# Fitting a minibinder to an AB hydrolase-1 domain

A β-strand offers backbone hydrogen bonds to any partner that can line up beside it, but the surrounding side chains must also find room and suitable chemistry. That was the problem posed by this site on an AB hydrolase-1 domain-containing protein from Actinomycetes, where strands and helices presented a mixture of greasy and charged groups to a 66-residue minibinder.

Target sequence: MGHAQHSSELPRVGNGRGRVTRCRRSGVRRRTDQPAQDQSTEIRTYVGTFDAVAAGPRNGRKVLLLHGFPGLGIEWEEQLLALAAAGYRAVAPDQRGYSPGVRPSEIADYGLDYGVNDVVAIADALGWYKFDLVGHDWGACVAWVAAARYEYRVRRRR

Starting binder: MSSVRGLILSFSPKDFMRVDVESEEDAALVVRLFRKYKSGELSREEVKRLLEENGFVVEEVVKAKN

The two are predicted to dock like this:
């Protein structure tokens, strides 16, 4: 019934307006305050190198933001900066197929289980022990399964 | 080894709610409630209330002042 409506809810709002402020307000202030900016980075993992954007204090609570298909991590820019302002260390990777360093040629290597494994690989490479997830569309499926699998297996026995 | 501790629901680019999840059933319920918000069936306040009524620990993600 209704994912088409989500498209209309994700209008070009962030696109059409954000550029106009090129010169002003919080954008300008952030330009002069380095720690509050998002930054492009690379995450080298055992499955390959993921491109990503990151923001927030390095010792903050950890959150990984997973884009939908199609998508890129930079699409989370507003959310990433908002979470950073709340004290989170936020990272939004370009998932497999979208990071040049993780682009396997076999279609079978793009199943949900591979996406979930990528979350673990990224978190391990970042040194993150405990972290939260944000997801949209495909990324939401990955986030949900990852949360269920790790929480269920590790904590069931307490 | 890395461990996912929660899901963060993004109600808008600057409005977040963090929910601890401890089981498959918990994660599925959280996702179902969030979908009802996105469809217009539930308000943000109703999602929070229902999560709390079902025993979830809910945290409002707020900006650090200072």

All structures and effects here came from a structural model, and remain plausible but untested predictions. Each design was made from, and compared with, the best one so far, called the template. All changes were in the binder.

## The first helix and nearby surfaces

The first design combined Leu7Ala in the first strand with Ala27Leu in the first helix, for a large predicted loss. Leu7 had packed against the target's Ala143, and Ala27 against its Trp144. Trimming one side chain may have left a gap while enlarging the other caused crowding, but the binder could no longer be placed reliably.

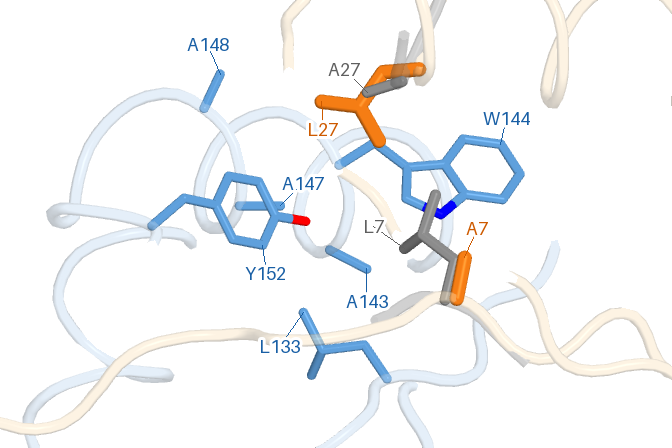
Leu7Ala and Ala27Leu near the target's Ala143 and Trp144, with old side chains gray, new ones orange and target residues blue. The close-ups each come from a single predicted structure, whose polar contacts are dashed; the description keeps to bonds found in a majority of the models.

Two loop changes, Glu22Val and Ala64Arg, gave a predicted loss. Position 22 only grazed the target's Glu151, before and after. Ala64 had shared a backbone hydrogen bond with the target's Ala85, whereas arginine found no lasting contact, a cost that a new bond from binder Ser2 to target Asp124 apparently did not offset.

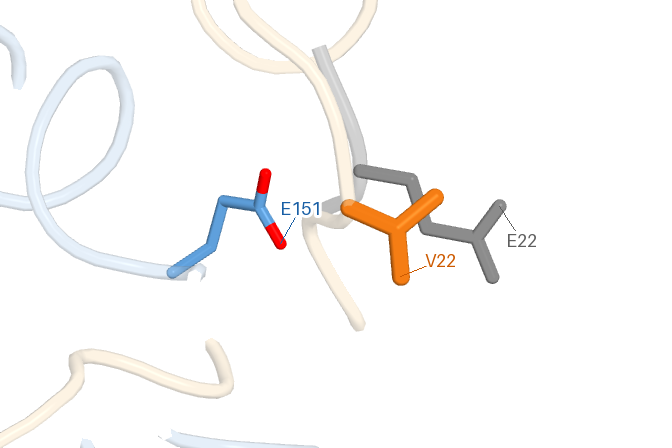
Glu22Val beside the target's Glu151.

Phe16Ala in the second strand, with Glu22Gln, brought a large predicted loss. Phe16 had lain across the target's Gln79, Ala82 and Leu83, while Glu22 was peripheral. No dependable binding arrangement emerged, perhaps because a methyl group could not cover that helical patch.

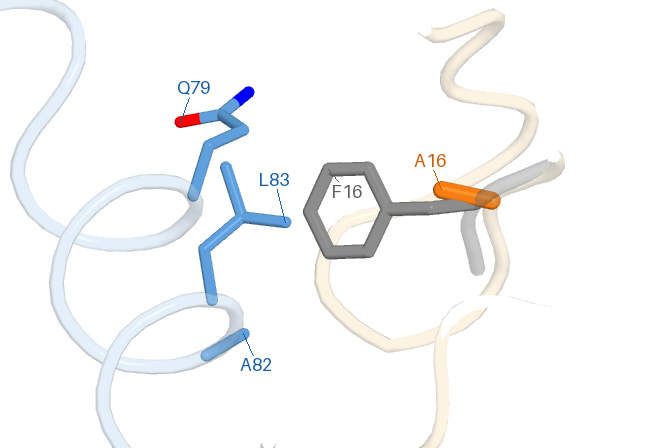
Phe16Ala, overlaid on the template's pose, with the target's Gln79, Ala82 and Leu83.

For Val21Glu in a loop and Ala28Gly in the first helix, the predicted loss was also large. Val21 had brushed the target's Ala147, and Ala28 had rested on its Trp144. The binder's position became uncertain; glycine removed a packing surface and tends to loosen helices, though the added charge could also have mattered.

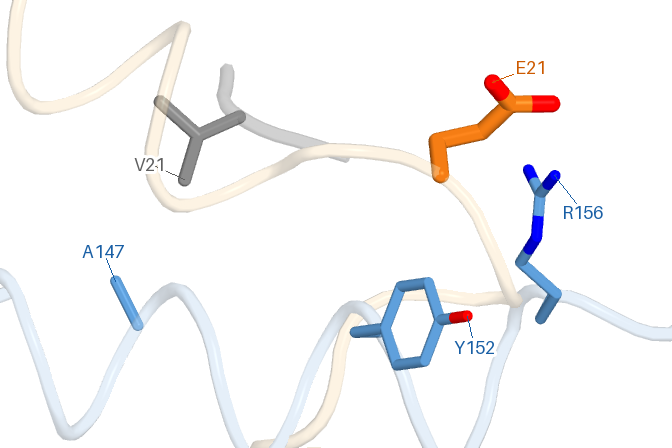
Val21Glu, overlaid on the template's pose, near the target's Ala147, Tyr152 and Arg156.

## The paired strand and the helical patch beside it

Ser3Val in the N-terminal loop and Ile8Asp in the first strand produced a large predicted loss. Ser3 had bonded through its backbone to the target's Tyr129 and Phe131. Ile8 had paired with the target's Leu133 and packed among Val63, Tyr88, Asp132 and Val134. A carboxylate in that mostly greasy spot, beside another aspartate, could explain why no convincing complex formed.

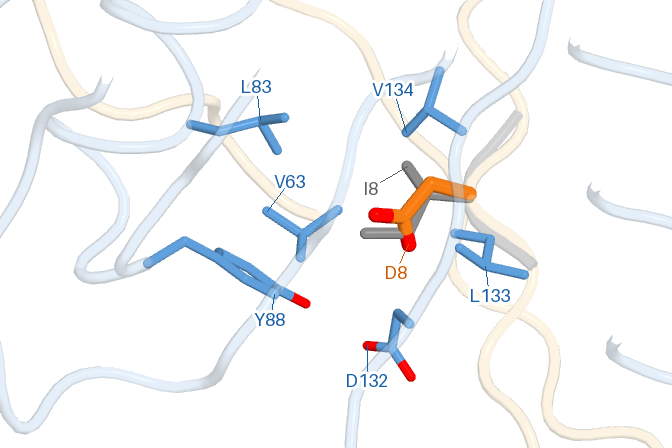
Ile8Asp, overlaid on the template's pose, among the target's Val63, Tyr88, Asp132 and Val134.

A large predicted loss followed Phe16Tyr with Ala28Val. Both changes added bulk at existing contacts: a hydroxyl by the target's Gln79, Ala82 and Leu83, and a branched side chain against its Trp144. Either surface may have lacked room, and the model settled on no clear placement.

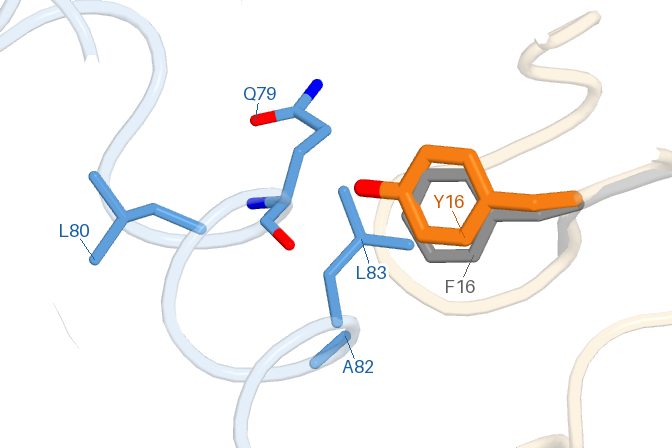
Phe16Tyr, overlaid on the template's pose, against the target's Gln79, Leu80, Ala82 and Leu83.

Pairing Ser2Asp in the N-terminal loop with Gly6Ala in the first strand led to a large predicted loss. Ser2 had hydrogen-bonded to the target's Asp124 and the backbone of Trp128, while Gly6 had bonded to its Asp132 and Leu133. Charge repulsion or a methyl group crowding the strand pairing might each explain the unresolved complex.

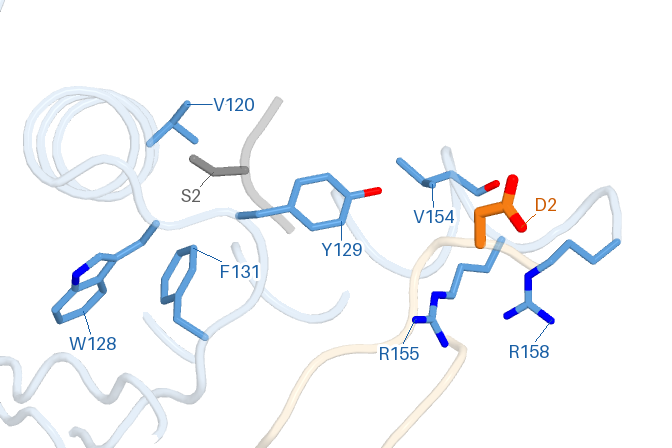
Ser2Asp, overlaid on the template's pose, near the target's Val120, Trp128, Tyr129 and Phe131.

Lys14Glu and Val21Pro, both in loops, registered a predicted loss. Lys14 had leaned on the target's Ala82, and Val21 had made only glancing contact. This design also lacked a trustworthy placement. Glutamate may have disliked the nearby Glu78 of the target, or proline may have strained the loop.

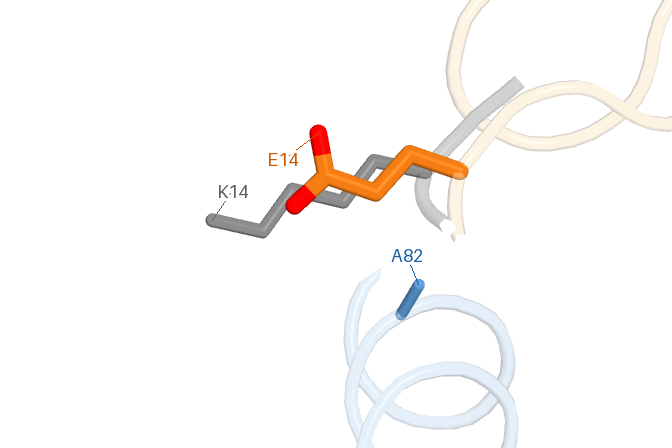
Lys14Glu beside the target's Ala82.

## The binder's sheet and its loops

Phe16Leu, together with Lys38Gln in the first helix, yielded a predicted gain and became the template. Leucine kept the packing on the target's Gln79 and Leu83 but released Ala82, while position 38 stayed at the margin. The binder shifted: its Ser10 hydrogen-bonded to Gln79, its Val62 took over Ala82, and its Leu7 left Ala143. Given the alanine and tyrosine designs, a medium-sized hydrophobic group may have fitted best, although Lys38Gln could share the credit.

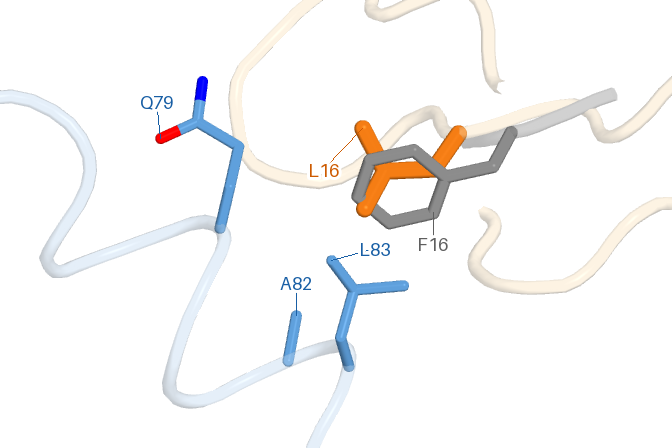
Phe16Leu with the target's Gln79, Ala82 and Leu83.

On this template, Pro13Ile in a loop and Arg18Lys in the second strand caused a large predicted loss. Pro13 had packed on the target's Glu78, and Arg18 had formed a salt bridge with its Asp132 despite the nearby Arg61. The complex became ill-defined. Lysine kept the charge but lacked arginine's reach and flat bonding group, and the loop also lost proline's rigidity.

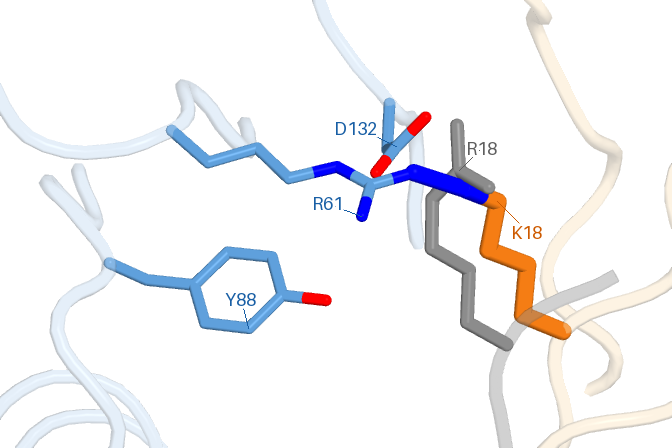
Arg18Lys near the target's Arg61, Tyr88 and Asp132.

The model returned a large predicted loss for Pro13Ser with Val61Met in the third strand. Val61 had packed against the target's Tyr88, where the longer methionine may have fitted poorly, and serine may have loosened the loop by Glu78. Without a reliable placement, neither idea could be checked.

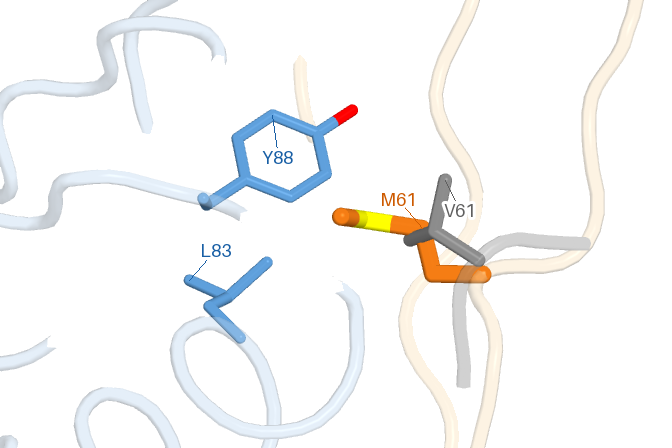
Val61Met, overlaid on the template's pose, beside the target's Leu83 and Tyr88.

## The N-terminal segment and the turns

Ser2Asp, this time with Glu22Phe, amounted to a predicted loss. Aspartate gave up serine's two hydrogen bonds and lay on the target's Ala123, close to the like-charged Asp124. Phe22 merely skimmed the target's Glu151 and Val154. The binder moved and added packing through Leu7, Glu24 and Val31, but the repulsion may have outweighed it.

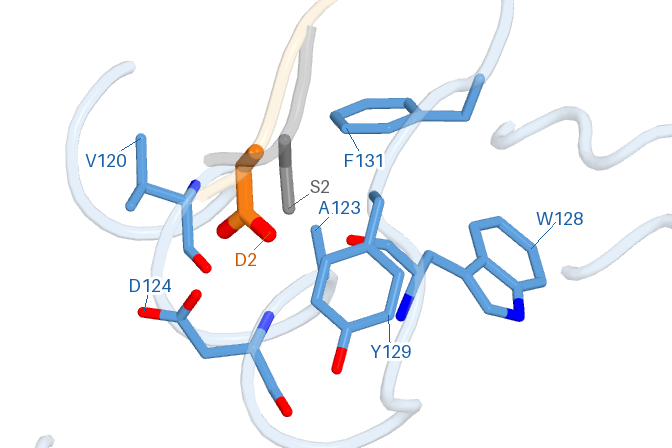
Ser2Asp near the target's Val120, Ala123, Asp124 and Trp128.

Val4Trp in the N-terminal loop and Ser12Tyr in the first strand incurred a large predicted loss. Val4 had nestled against the target's Phe131, Leu133 and Trp144, while Ser12 had just reached its Gln79. Two bulky rings probably asked for too much space, and the binder found no clear seat.

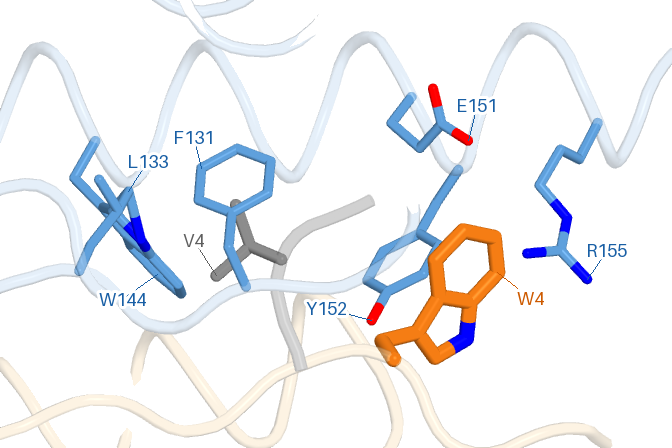
Val4Trp, overlaid on the template's pose, by the target's Phe131, Leu133 and Trp144.

With Val4Leu and, in the first helix, Glu24Asp, the result was a predicted loss. Leucine still met the target's Phe131 and Leu133 but exchanged Trp144 for Asp132; position 24 stayed on the fringe. Taken with the tryptophan design, this suggested that compact valine suited the pocket.

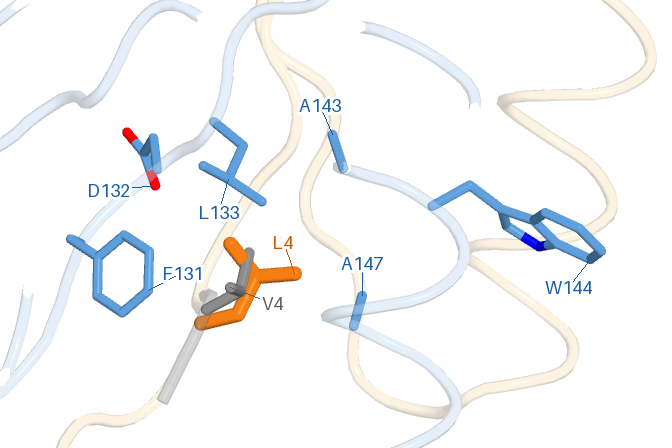
Val4Leu among the target's Phe131, Asp132, Leu133 and Trp144.

Pro13Ser and Val21Phe together came out as a predicted loss. Serine hydrogen-bonded to the target's Glu78 and packed on Glu78 and Gln79, while Phe21 newly reached its Glu151. As the binder shifted, its Glu22 and Val31 also picked up contacts. These additions did not explain the outcome, though every design that replaced Pro13 had fared worse.

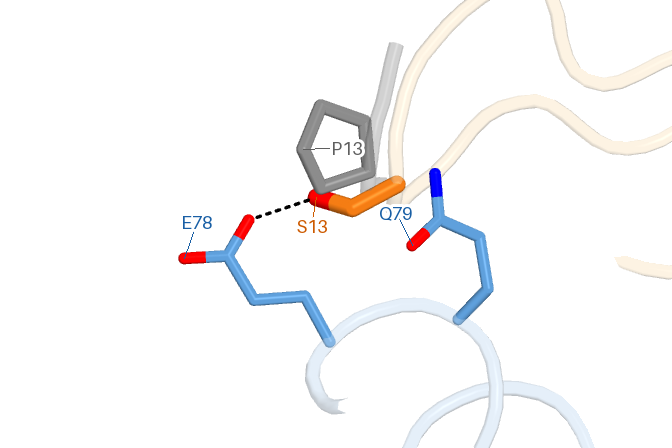
Pro13Ser beside the target's Glu78 and Gln79.

Gly6Val with Ser12Thr, both in the first strand, resulted in a large predicted loss. Gly6 had supplied backbone bonds to the target's Asp132 and Leu133, whereas Ser12 had hardly met the target. As with alanine at position 6, no credible arrangement remained, hinting that a side chain there obstructed the pairing.

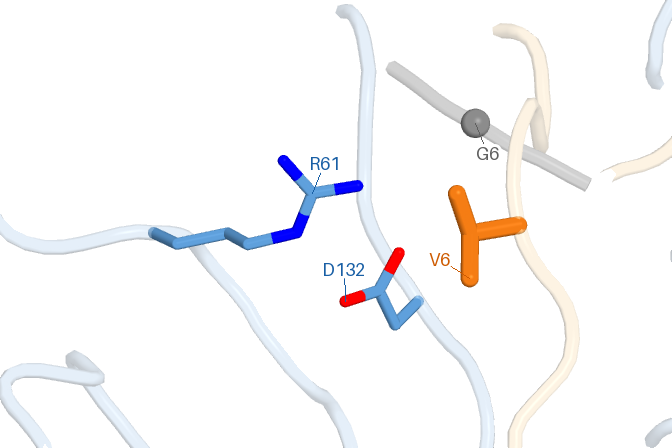
Gly6Val near the target's Arg61 and Asp132.

Ser2Pro and Ser3Glu made for a predicted gain, and both were kept. Proline traded serine's hydrogen bonds for packing on the target's Val120, Ala123 and Asp124, and Glu3 preserved the backbone bonds to its Tyr129 and Phe131. The binder shifted, and its Ile8 regained the target's Val63. Unlike aspartate, proline offered a neutral, nonpolar surface, which may have helped, but neither change was tested alone.

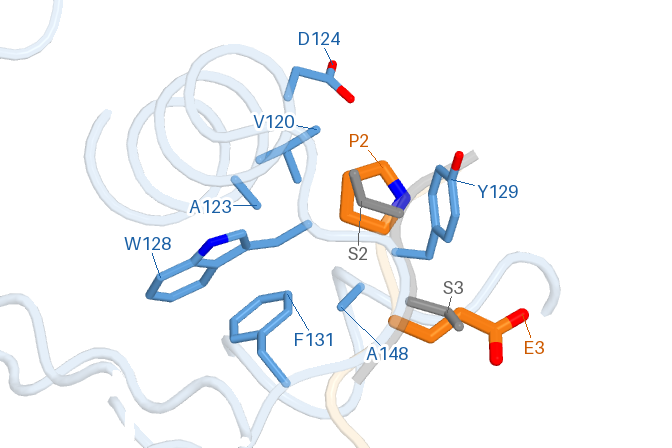
Ser2Pro and Ser3Glu near the target's Val120, Ala123, Asp124, Tyr129 and Phe131.

## The whole interface

The best design carried Ser2Pro, Ser3Glu, Phe16Leu and Lys38Gln. It showed a large predicted gain over the start, with a confidently modelled interface.

Final binder: MPEVRGLILSFSPKDLMRVDVESEEDAALVVRLFRKYQSGELSREEVKRLLEENGFVVEEVVKAKN

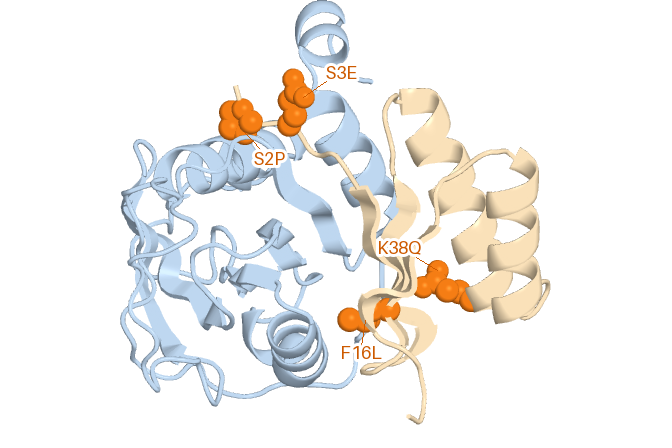
The final complex, with the target pale blue, the binder pale orange and side chains that differ from the start as orange spheres.

Because changes came in pairs, preferences at single positions remained inferences. The predictions favored backbone pairing between binder residues 3 to 8 and the target's Tyr129, Phe131 and Leu133, with glycine at 6, compact valine at 4 and hydrophobic isoleucine at 8. Proline at 2 capped this segment against the target's Val120 and Ala123.

On one flank, they favored Leu16 on the target's Gln79 and Leu83, Pro13 on its Glu78, Val61 on its Tyr88, and Arg18 bridging to its Asp132. On the other, binder Leu7, Leu9, Val31 and Phe34 gathered around the target's Trp138, with small alanines retained at helix positions 27 and 28.

The predictions argued against aspartate at binder positions 2 and 8, any side chain at 6, replacing Pro13, and extra bulk at 4, 16, 27, 28 or 61. Above all, they favored an undisturbed strand pairing bordered by modest, closely fitting hydrophobic side chains.